# Nanobody variants against a fungal DOPA-dioxygenase

The most distinctive residue of this site on DOPA-dioxygenase, from Dikarya, is a glutamate at the end of a helix, where the starting nanobody gathers several CDR3 residues. Beside it runs a loop rich in aromatic and basic side chains.

Target sequence: MGEDHEFYGGIKSYDVHTYYGNEKEEKLAFALREKVLKDFAKEIENGEIRVYKFWEKPIGPHPIRMWELDFKDPEIFKVVVPYFQLNHGPLSVLIHPRTDQGDLKDHTEHALWLGHKVRLDTSLL

Starting nanobody: EVQLVESGGRLVRTGGSLRLSCAASGFTPSILYTGWFRQAPGKEREVVAAINSDGSSTWHADFVKGRFTISRDNAKNTVYLQMNSLKPEDTAVYYCAAVEYYALTYREKRFEYWGQGTQVTVSS

Numbering is sequential along each chain, with no antibody scheme. The glutamate is target E45, contacted by binder L104, T105, R107 and R110. Binder E100, Y101 and Y102 lie against target L37 and R50 to Y52, while CDR1 covers target K53, W55 and I59.

Each candidate is built on and compared with the best design so far, called the template. All structures and binding effects here are computed and would need checking by experiment.

## A103V

A103V, in CDR3, is predicted to improve binding greatly. The alanine only grazes target E45, the valine has no stable target contact, and binder L104 loses its backbone hydrogen bond to E45. The contacts don't explain the gain, though a branched side chain might restrict the loop's shape. This candidate becomes the template.

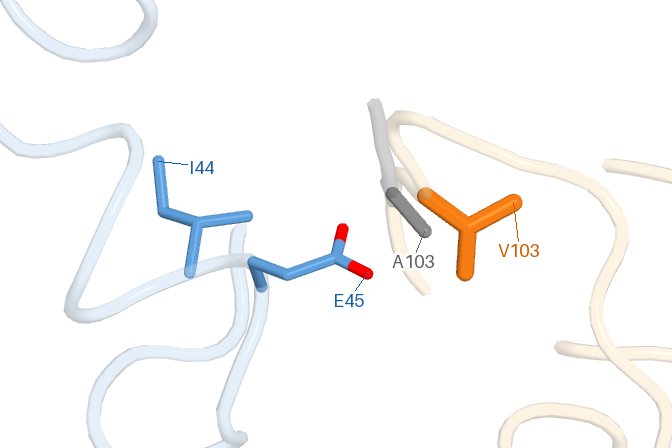
A103V near target I44 and E45, with the old side chain gray, the new one orange and target residues blue. Each close-up shows one of several predicted models, with close polar atoms joined by dashes; only those that persist from model to model count as bonds in the text.

## P29S and Y101D

With P29S in CDR1 and Y101D in CDR3, computed binding goes down sharply. In the template, P29 rests on target W55 and hydrogen-bonds through its backbone to target K53, while Y101 lies against target R50 and Y52. The candidate cannot be placed reliably on the target, and the two effects cannot be separated here.

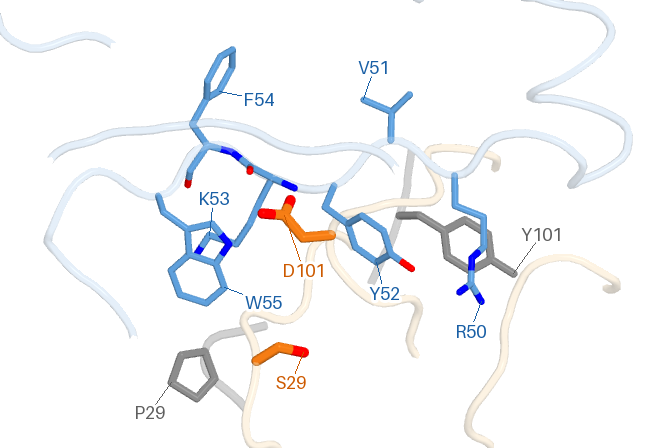
Y101D and P29S laid onto the template's pose, beside target R50 through W55.

## L104K and E112Q

The CDR3 pair L104K and E112Q is predicted to bind better. Lysine, like leucine, only brushes target E45, and glutamine gives up E112's marginal contact with target R50. The added positive charge may suit the neighborhood of E45, but no new contact accounts for the gain. Both changes are carried forward.

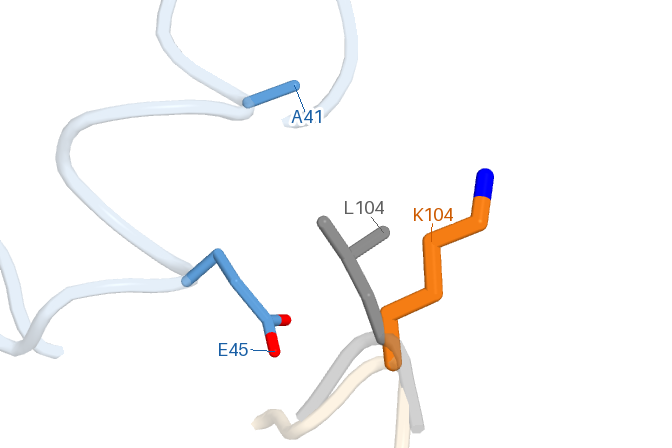
L104K beside target A41 and E45.

## Y101E

Y101E alone is predicted to impair binding severely. The ring that lies against target R50 and Y52 is gone, and no dependable bound arrangement emerges. A glutamate could in principle pair with R50, but this patch seems to need a broad packing surface more than an opposite charge.

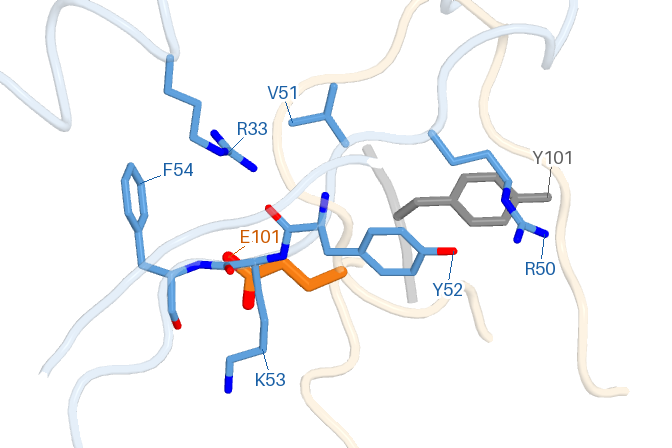
Y101E laid onto the template's pose, near target R50, V51 and Y52.

## P29V and Y102W

Combining P29V in CDR1 with Y102W in CDR3 gives much worse predicted binding. The template's Y102 nestles against target L37 and I44 and shares a backbone hydrogen bond with target V51. Tryptophan may be too bulky there, or CDR1 may miss its rigid proline beside target W55. The candidate's placement is too uncertain to tell.

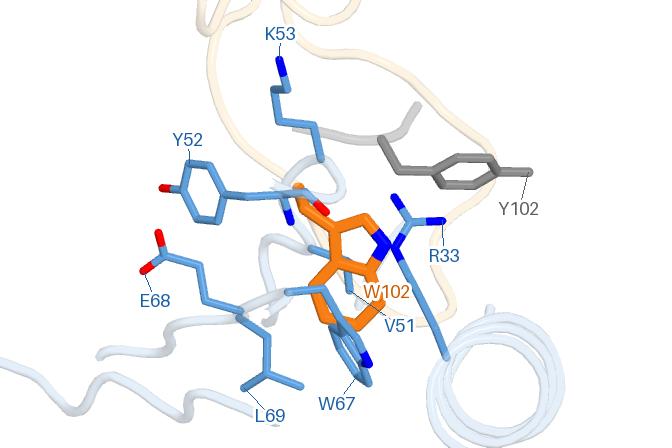
Y102W laid onto the template's pose, near target R33, V51 and W67.

## E100M and Y101W

Computed binding falls steeply with E100M and Y101W in CDR3. Both original residues touch target Y52, and Y101 also meets target R50. The replacements yield no trustworthy complex. A larger ring may not fit at 101, though the methionine could also be responsible.

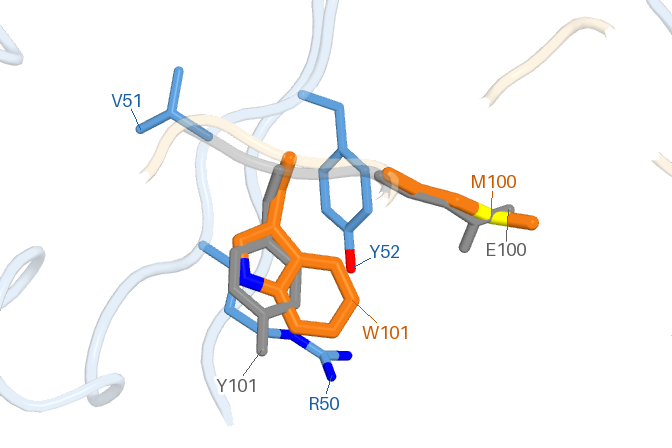
Y101W and E100M laid onto the template's pose, with target R50, V51 and Y52.

## S53D and T105F

S53D in CDR2 and T105F in CDR3 are together predicted to improve binding. Binder S53 has no lasting target contact, whereas the aspartate forms a salt bridge with target K53. At binder position 105, a hydrogen bond to target E45 gives way to phenylalanine packing against the same residue. Either change could supply the gain, and both join the template.

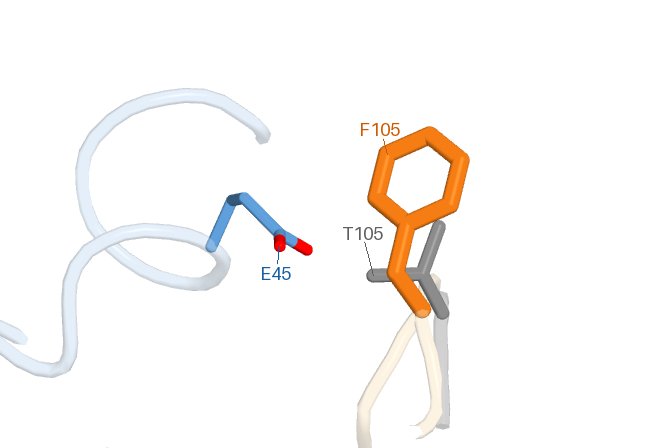
T105F beside target E45.

## Y101V and R110I

The candidate with Y101V and R110I, both in CDR3, is predicted to bind far worse. Valine still reaches target R50 and Y52, but isoleucine cannot replace R110's hydrogen bonds to the backbone of target I44 and E45. Binder Y102 also loses touch with I44, while binder R107 gains packing against E45. Arginine suits the exposed carbonyls at a helix end, so its loss plausibly contributes.

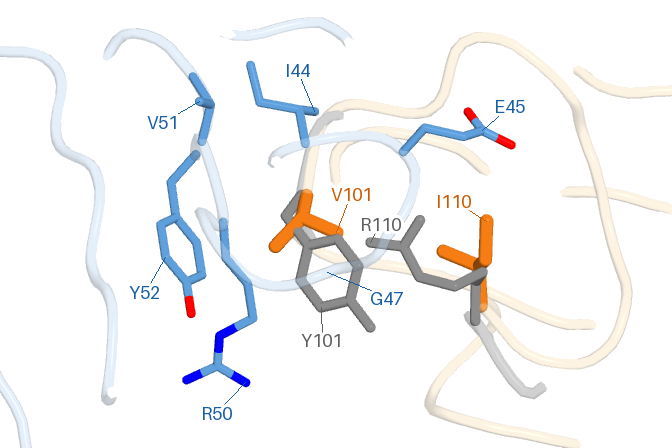
Y101V and R110I with target I44, E45, R50 and Y52.

## L32T and K104E

L32T in CDR1 plus K104E in CDR3 sends computed binding far down. In the template, L32 leans on target K53 and K104 just skims target E45, but the candidate has no reliable placement. Lost hydrophobic surface and repulsion from E45 are both possible causes.

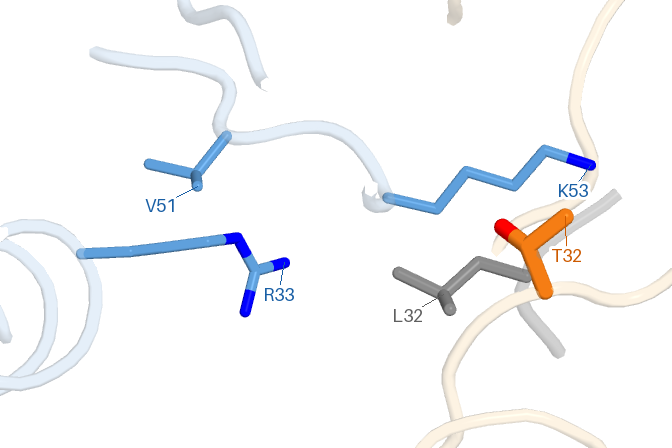
L32T near target R33, V51 and K53.

## I31L and Y101F

I31L in CDR1 and Y101F in CDR3 leave predicted binding about the same. Leucine picks up a faint contact with target K53 that isoleucine lacks, and phenylalanine keeps tyrosine's packing against target R50 and Y52. This suggests that the hydroxyl at 101 adds little. The template stays as it is.

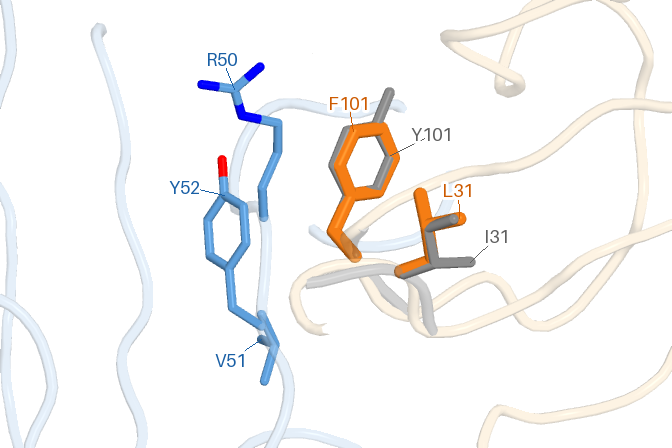
Y101F and I31L, with target R50, V51 and Y52.

## E100G and Y101V

Pairing E100G with Y101V is predicted to impair binding. Glycine trades E100's packing against target Y52 for glancing contacts with target V51, Y52 and K53, while valine retains the tyrosine's partners. Smaller side chains and a more flexible loop could each cost something. The drop is milder than when Y101V accompanies R110I, hinting that the arginine matters.

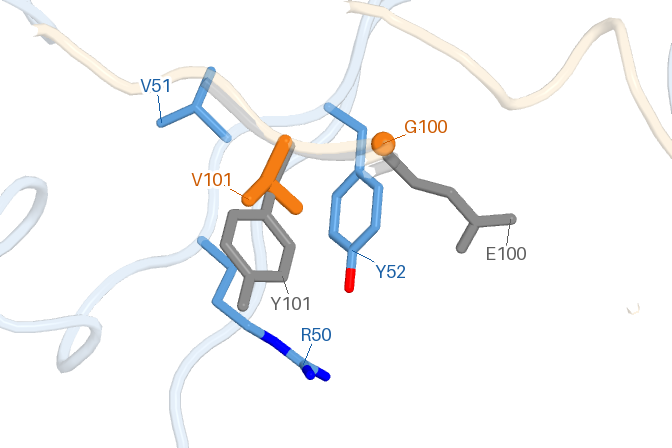
Y101V and E100G beside target R50, V51 and Y52.

## Y102F and R110T

Y102F with R110T brings a large fall in computed binding. Phenylalanine preserves the contacts with target L37 and I44 and the backbone bond to target V51. Threonine loses the arginine's hydrogen bonds to target I44 and E45. That makes R110T the likelier cause, although neither change is tested alone.

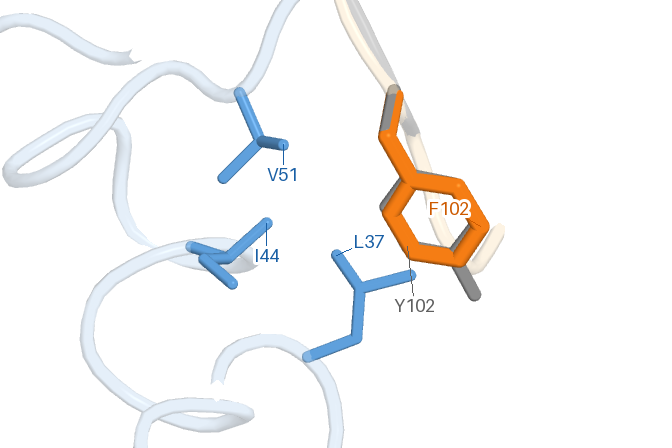
Y102F among target L37, I44 and V51.

## P29E and Y102F

A candidate carrying P29E and Y102F is predicted to bind much worse. Binder E29 keeps the backbone bond to target K53 but loses proline's contact with target W55. F102 holds the tyrosine's contacts and adds packing against target V51, while binder R110 loses its bond to target I44. The cost may therefore arise in either CDR.

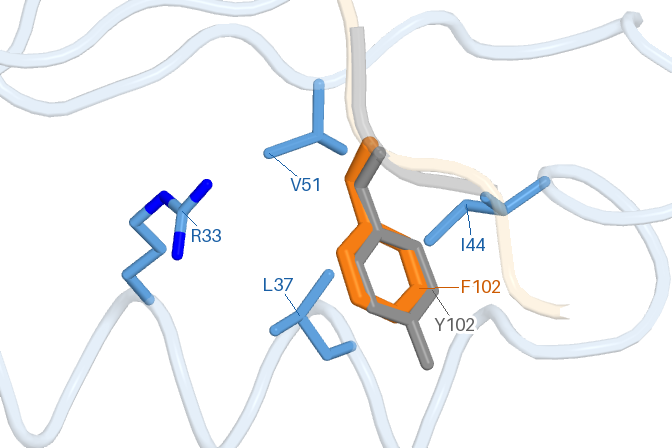
Y102F with target R33, L37, I44 and V51.

## Y101F and K104P

Computed binding is essentially unchanged by Y101F and K104P. Phenylalanine again lies against target R50 and Y52, and proline settles against target E45, which lysine only grazes. A positive charge at 104 thus appears dispensable. Neither change is carried forward.

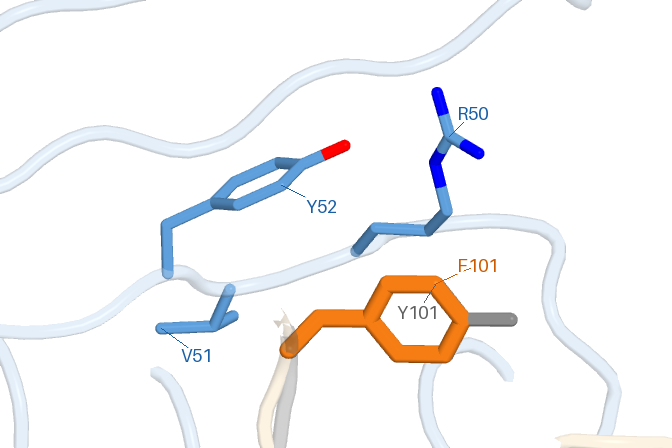
Y101F beside target R50, V51 and Y52.

## Y101D

On its own, Y101D is predicted to impair binding greatly. Without the ring against target R50 and Y52, no convincing complex forms. The result matches Y101E and suggests that aspartate alone could account for the earlier loss alongside P29S.

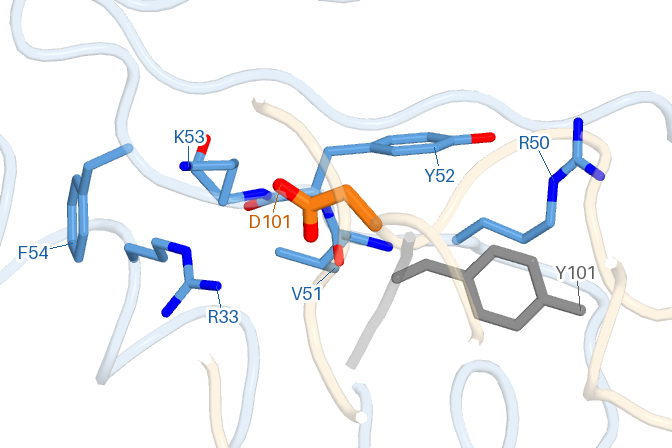
Y101D laid onto the template's pose, near target R50, V51 and Y52.

## Y101I and R110M

With Y101I and R110M, computed binding goes down heavily, and the template stands. Isoleucine still contacts target R50 and Y52. Methionine is long but cannot donate arginine's hydrogen bonds, and it only brushes target I44 and E45. Binder R107 gains packing against E45, apparently too little to compensate. Both changes may contribute to the loss.

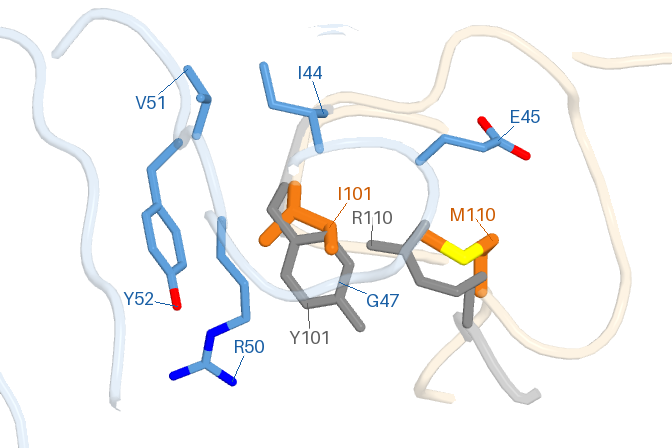
Y101I and R110M with target I44, E45, R50 and Y52.

## The design with A103V, L104K, E112Q, S53D and T105F

The overall best design carries these five changes and is predicted to bind far better than the start, with a confidently modelled interface.

Final nanobody: EVQLVESGGRLVRTGGSLRLSCAASGFTPSILYTGWFRQAPGKEREVVAAINDDGSSTWHADFVKGRFTISRDNAKNTVYLQMNSLKPEDTAVYYCAAVEYYVKFYREKRFQYWGQGTQVTVSS

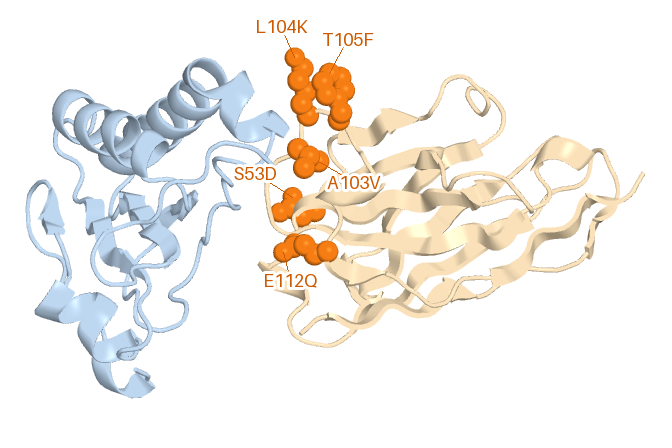
The final complex, with the target pale blue, the binder pale orange and side chains that differ from the start as orange spheres.

At the target's helix end, the predictions favor binder R110 hydrogen-bonding to the backbone of I44 and E45, with binder R107 forming a salt bridge to E45 and F105 resting against it. Nearby, they favor valine over alanine at binder position 103, despite its lack of direct contact. Position 104 accommodates lysine or proline.

Along the target's loop, they favor tyrosine or phenylalanine at binder position 101 against R50 and Y52. On either side, binder E100 touches target Y52, and binder Y102 meets target L37, I44 and the V51 backbone. Binder F27, P29 and S30 cover target W55, while binder L32 and D53 offer target K53 hydrophobic packing and an opposite charge.

The clearest thing to avoid is an acidic residue at binder position 101. Every candidate that replaces binder P29, L32, E100, Y102 or R110 is also predicted to bind worse, although each of those changes comes paired with another, so their individual costs remain uncertain.